# Substitutions in a nanobody against a DUF1364 family protein

The target is a DUF1364 family protein from Pseudomonadota: MIVAGTERTARGSNYRDRSLLDLAYQLNCTLQIDGVCEGGPGEPCHSNQSRHGKGGSIKAHDCFFASGCRSCHRELDQGKRFTREKKAEIWQRAHDLTMLQLWQQGYLQVRA

Starting nanobody, numbered sequentially along the chain: QVQLVESGGGMVQPGGSLRLSCAASGFTFSLFNMSWVRRAPGKGPEWVSYINQNGGKTDYADSVKGRFTISRDNAKNTLYLQMNSLKPEDTALYYCARARFRRGEREEDIWGQGTQVTVSS

All structures and binding effects here come from computation, not measurement.

## 1. What does N33→Y + R98→S do to the starting nanobody?

Prediction: Computed binding goes down. CDR1 gains an aromatic ring and CDR3 loses a positive charge, but neither this variant nor the start has a reliable position on the target, so contacts cannot explain the drop.

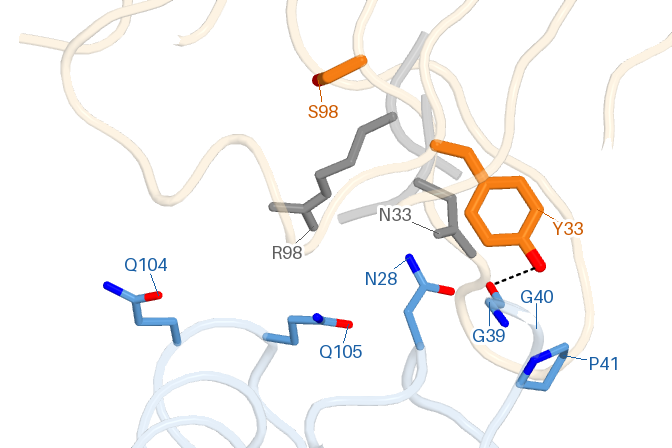
N33→Y + R98→S, with old side chains in gray, new ones in orange and target residues, including N28, P41 and Q105, in blue. The close-ups each come from a single predicted structure, whose polar contacts are dashed; only those that persist from model to model count as bonds in the text.

## 2. How does L31→K + N33→H fare in CDR1?

Prediction: The variant is expected to be a weaker binder than the start. It trades a hydrophobic leucine for a charge and an amide for a ring, with no dependable pose to show which matters.

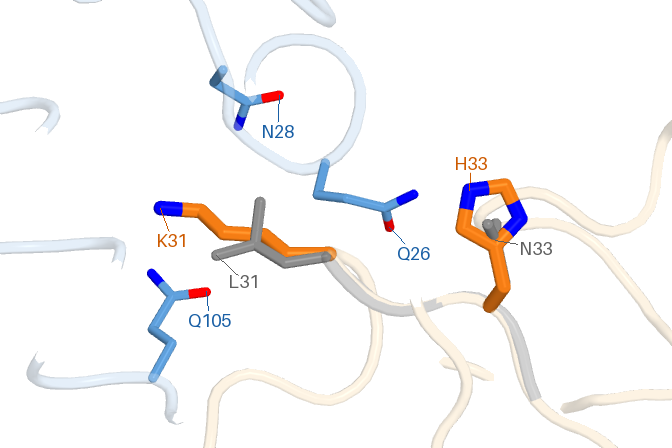
L31→K + N33→H near target Q26, N28 and Q105, with the old binder superimposed on the new pose.

## 3. What about Y50→F + K57→T in CDR2?

Prediction: The predicted effect is negative, so the start remains the best design so far. A hydroxyl and a positive charge disappear, but the binding mode is too uncertain to suggest a reason.

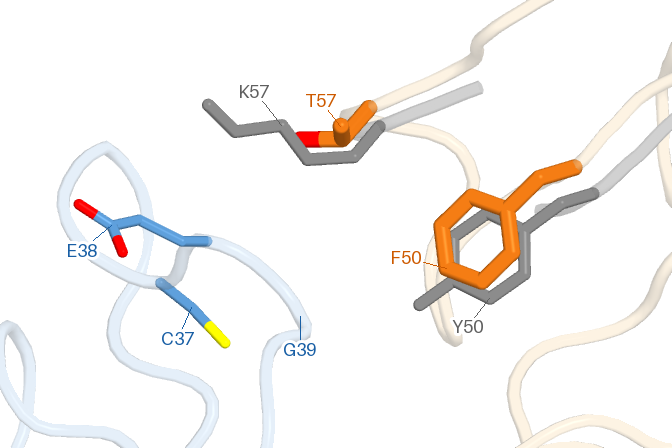
Y50→F + K57→T with target C37, E38 and G39.

## 4. What happens with F101→L + R102→Y in CDR3?

Prediction: Computed binding goes up, and both substitutions are kept. The nanobody now adopts a credible pose, with its L101 resting against target P41, while Y102 makes no consistent contact. Leucine may fit the nonpolar proline ring better than phenylalanine does, though removing the arginine could also contribute.

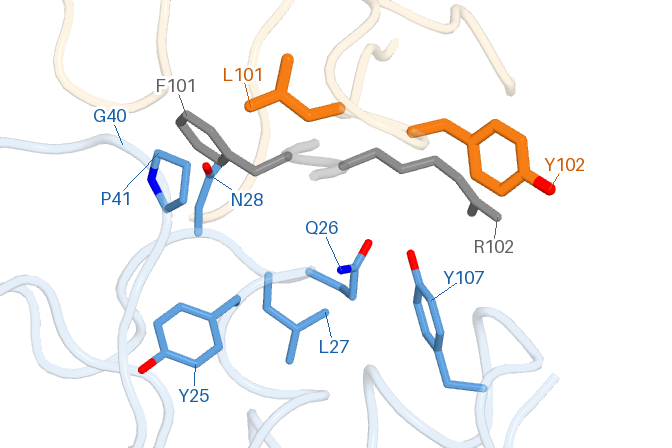
F101→L + R102→Y with target Q26, P41 and Y107.

## 5. How does N33→L + R100→S compare?

Prediction: It is predicted to impair binding severely. In the best design so far, CDR1's N33 hydrogen-bonds to target N28, and CDR3's R100 grazes target Q105 and Y107. Leucine's side chain cannot make that bond, which may be partly why the pose becomes uncertain.

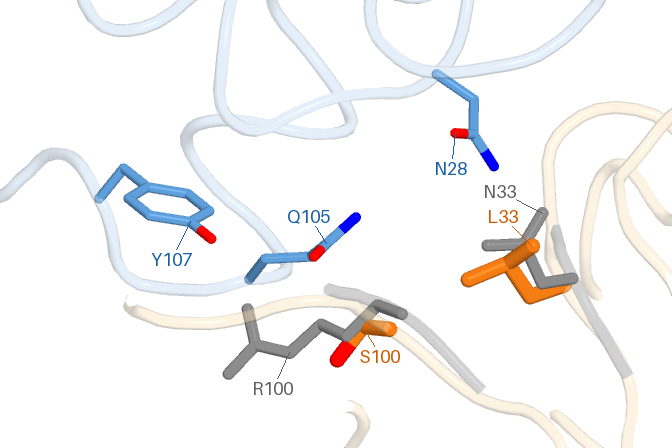
N33→L + R100→S overlaid on the earlier pose, near target N28, Q105 and Y107.

## 6. And if the pair is F32→H + R100→S?

Prediction: Computed binding goes down sharply, and no reliable pose remains. CDR1's F32 had lain against Q101 and Q105 on a target helix, a surface the smaller, more polar histidine may cover poorly. R100→S appears in both this variant and the previous one, so it could also be responsible.

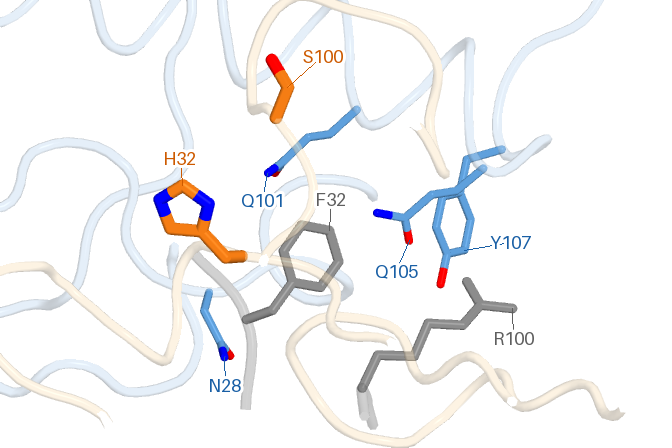
F32→H + R100→S with target Q101, Q105 and Y107.

## 7. What does F32→S + N52→D do?

Prediction: A weaker binder is expected. Serine gives up the helix packing and only brushes target N28. In CDR2, D52 sits at the edge of target E38, where like charges may repel. Binder L31 gains packing against target Q32, and binder Q53 a hydrogen bond to the target's C29 backbone, apparently too little to compensate.

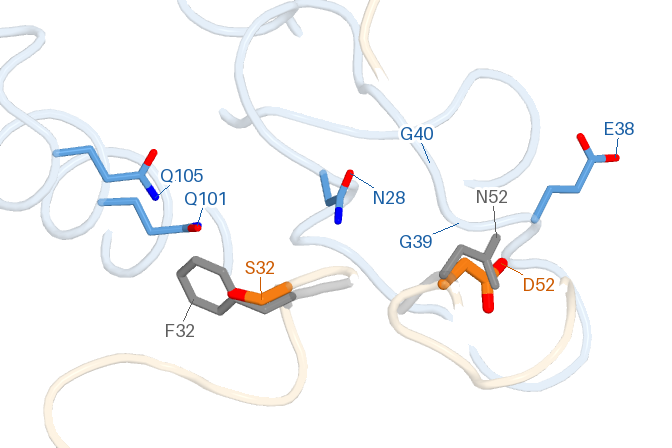
F32→S + N52→D with target N28, E38, Q101 and Q105.

## 8. How do two tyrosines, L31→Y + Q53→Y, perform?

Prediction: The predicted effect is strongly negative. Binder L31 had nestled against target T30, L97 and Q101, its backbone bonding to N28. CDR2's Q53 had lain against target N28 and G39 and hydrogen-bonded to the G40 backbone. The variant has no convincing pose, perhaps because one or both sites lack room for a ring.

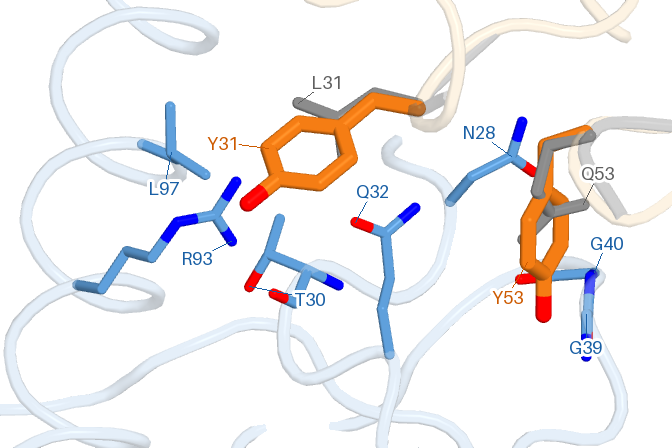
L31→Y + Q53→Y overlaid on the earlier pose, near target N28, T30, G40 and L97.

## 9. What follows from Q53→L + N54→D in CDR2?

Prediction: Computed binding drops steeply, and the placement becomes unreliable. Both amides had hydrogen-bonded to the target backbone, Q53 at G40 and N54 at C37. Neither leucine nor aspartate offers a side-chain hydrogen-bond donor, and the added negative charge may sit badly near target E38.

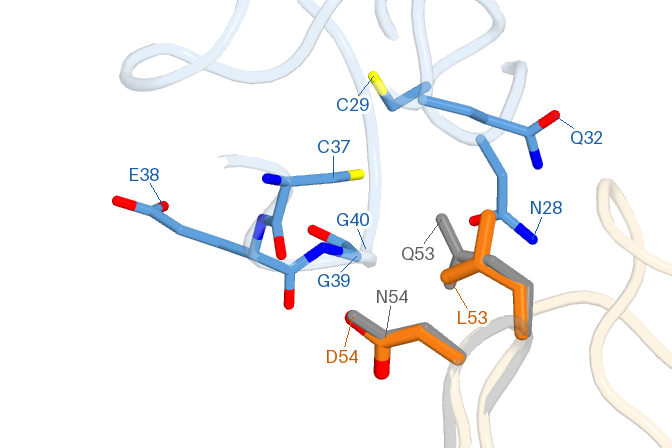
Q53→L + N54→D overlaid on the earlier pose, along target C37 to G40.

## 10. What is the effect of S30→Y + F32→H in CDR1?

Prediction: This is expected to be a much weaker binder, and its pose is unresolved. Binder S30 had bonded to target Q32 through its backbone, which tyrosine could in principle still do. The trouble may instead be added bulk, or the loss of F32 from the target helix.

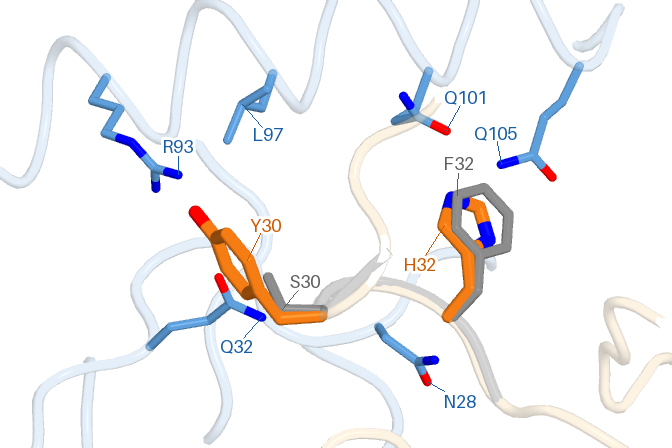
S30→Y + F32→H overlaid on the earlier pose, near target Q32, Q101 and Q105.

## 11. How does CDR2 respond to Q53→N + G56→K?

Prediction: The pair is predicted to improve binding and is carried forward. N53 still meets target N28 and G39, while its hydrogen bond shifts from the backbone of G40 to that of G39. K56 skims target C37, and binder N54 gains packing against target G39. The shorter amide may let the loops sit closer, although the lysine could help too.

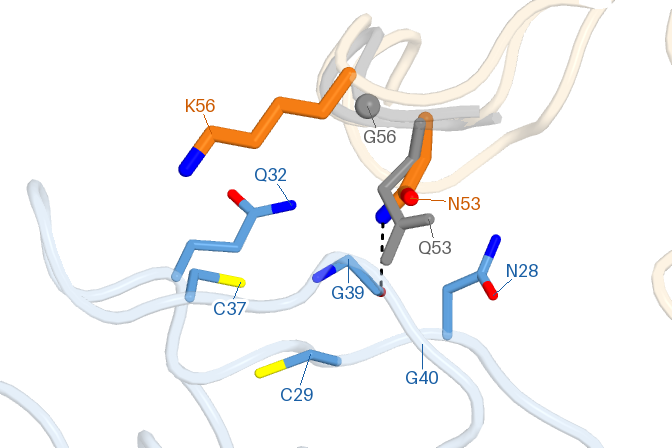
Q53→N + G56→K with target N28, C37, G39 and G40.

## 12. What comes of K56→W + L101→Y?

Prediction: Computed binding falls far below that of the best design so far, leaving no trustworthy pose. Large aromatics replace both the lysine near target C37 and the leucine against target P41. Either could crowd the interface.

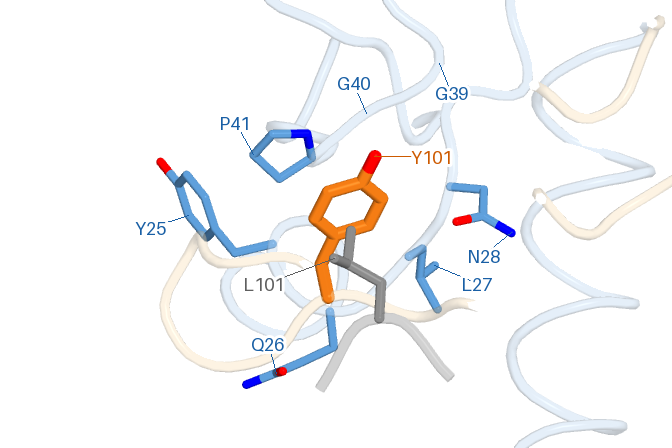
L101→Y with target N28, G40 and P41.

## 13. What about two charges, F32→R + L101→D?

Prediction: A large negative effect is predicted. Both original side chains supplied nonpolar packing, F32 against the target helix and L101 against target P41. Charged groups are costly to take out of water, which may explain why the nanobody no longer settles into a clear position.

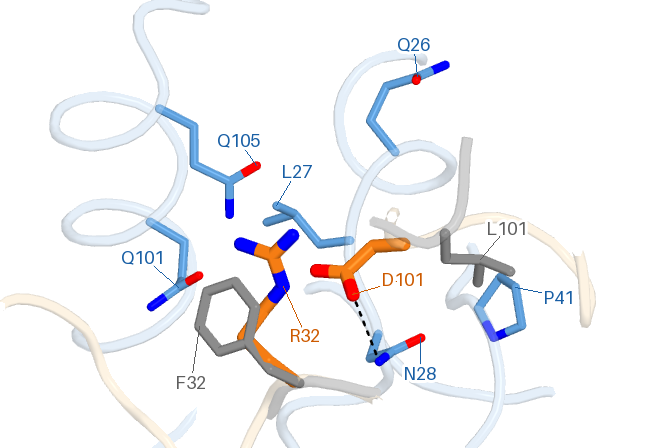
F32→R + L101→D with target P41, Q101 and Q105.

## 14. And the nonpolar pair F32→A + L101→F?

Prediction: It is predicted to impair binding greatly, and the pose is again doubtful. Alanine probably cannot reach the target helix, while position 101 regains its original ring where leucine met target P41. Shape appears to matter as well as hydrophobicity.

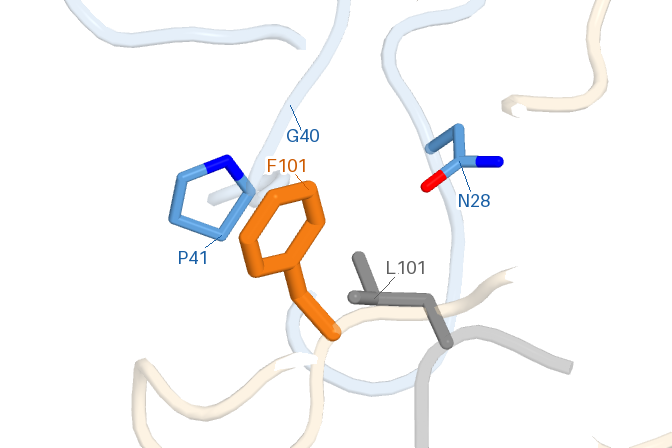
L101→F with target N28, G40 and P41.

## 15. Where does F32→G + N52→R lead?

Prediction: The variant is expected to bind far more weakly and cannot be placed reliably. Glycine removes the ring that met the target helix and may loosen CDR1. Binder N52 had only light contact with target E38, and any attraction arginine adds there fails to rescue the pair.

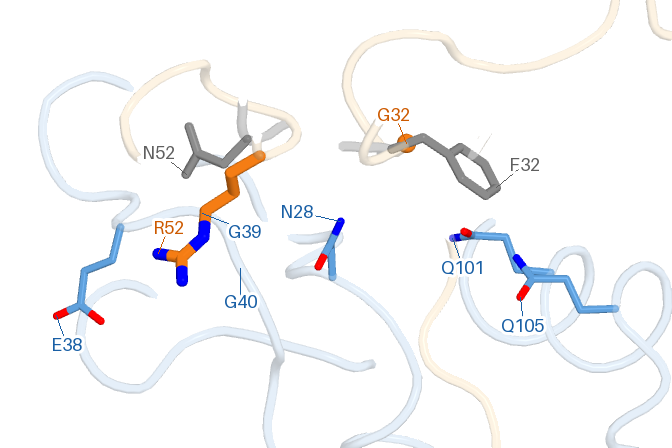
F32→G + N52→R with target E38, Q101 and Q105.

## 16. What does T28→I + N54→M change?

Prediction: Computed binding rises, making this the best design so far. CDR1's I28 only grazes target L97. In CDR2, M54 exchanges a hydrogen bond for packing across target Q32, C37, E38 and G39. Binder K56 now lies against target E38, and binder N53's bond moves to the target's G40 backbone. Methionine's flexible reach plausibly explains the gain, though it is not tested alone.

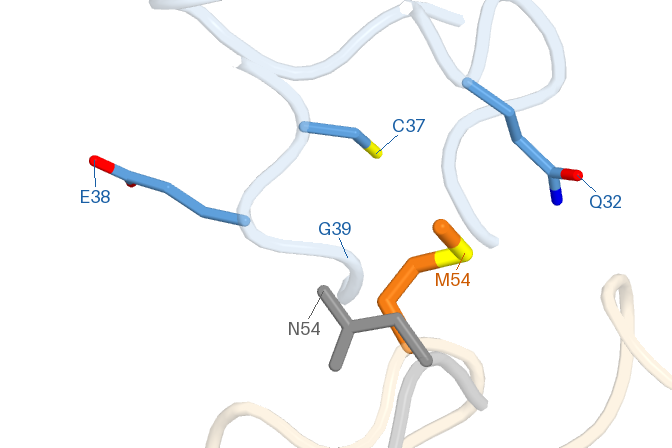
N54→M with target Q32, C37, E38 and G39.

## 17. How does N52→H + M54→L compare?

Prediction: Computed binding is essentially unchanged, so the pair is not adopted. H52 loses the hydrogen bond that N52 now makes to the target's E38 backbone, and L54 covers only target C37 and G39. Binder K56 also loses its packing. Closer contact with the target helix, I28 on L97 and F32 on Q101, may offset these losses.

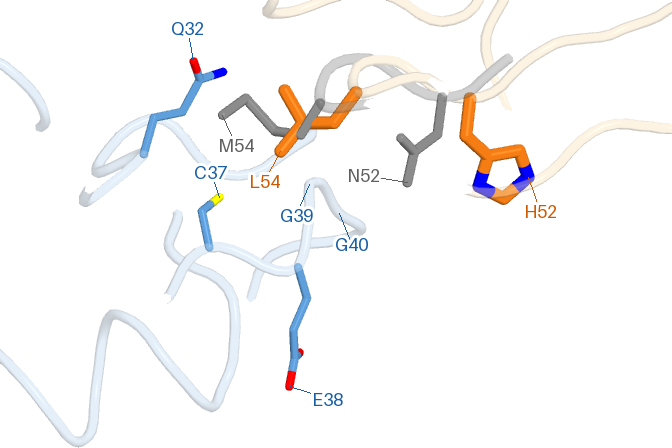
N52→H + M54→L with target Q32 and C37 to G40.

## 18. What happens with I28→A + N53→V?

Prediction: The predicted effect is negative. Binder position 28 stays marginal. V53 rests against target N28 and G39, but its side chain cannot hydrogen-bond to G40. Bonds from binder S30 to target Q32 and binder N33 to target N28 also vanish, as does M54's packing on target G39, suggesting a wider disturbance.

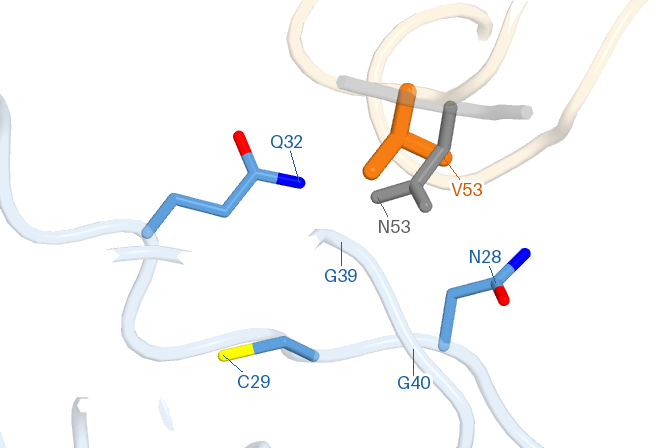
N53→V with target N28, G39 and G40.

## 19. What does N33→S + Y102→A do?

Prediction: The variant is expected to be a stronger binder, and both substitutions stay. In CDR1, a hydrogen bond to target N28 dwindles to a glancing contact. In CDR3, alanine gives up tyrosine's faint contacts with target Q26 and Y107. These contact changes do not explain the gain.

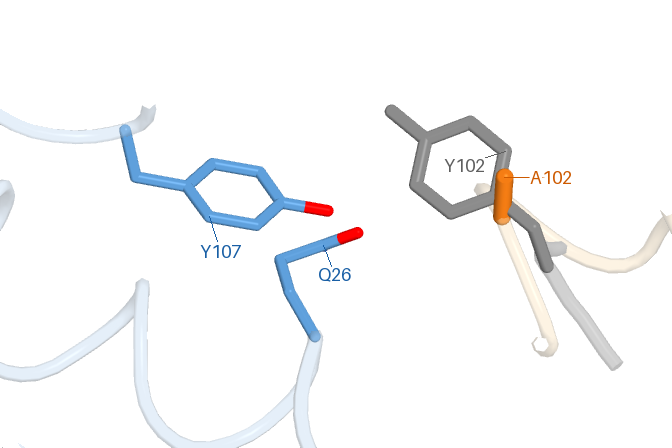
Y102→A with target Q26 and Y107.

## What this target wants from a binder

Variant 19 is the best design overall, with a confidently modelled interface and far better predicted binding than the start. It carries T28→I + N33→S + Q53→N + N54→M + G56→K + F101→L + R102→A.

Final sequence: QVQLVESGGGMVQPGGSLRLSCAASGFIFSLFSMSWVRRAPGKGPEWVSYINNMGKKTDYADSVKGRFTISRDNAKNTLYLQMNSLKPEDTALYYCARARLARGEREEDIWGQGTQVTVSS

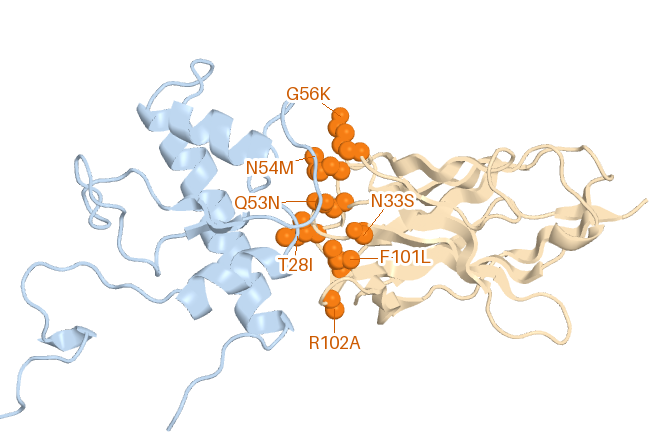
The final complex, with the target in pale blue, the binder in pale orange and side chains that differ from the start as orange spheres.

The predictions favor a binder that follows the target's loops around N28 to Q32 and C37 to P41. In CDR1, small, polar S30 hydrogen-bonds to target Q32, while aliphatic L31 packs against target T30 and Q101 and bonds to N28 through its backbone. In CDR2, the short amides N52 and N53 bond to the target backbone at E38 and G40. A flexible nonpolar side chain at 54 covers target Q32, C37 and G39, and K56 lies against the target's acidic E38. CDR3 contributes a medium-sized aliphatic residue, L101, against target P41.

Because the substitutions come in pairs, single-position preferences remain inferences. The predictions favor small residues at binder positions 33 and 102 together. They also favor keeping F32, since every variant replacing it fares worse, although it is not among the final design's main contacts. They argue against rings or charges at 31 and 101, and against replacing the amide at 53 with an aliphatic or aromatic side chain.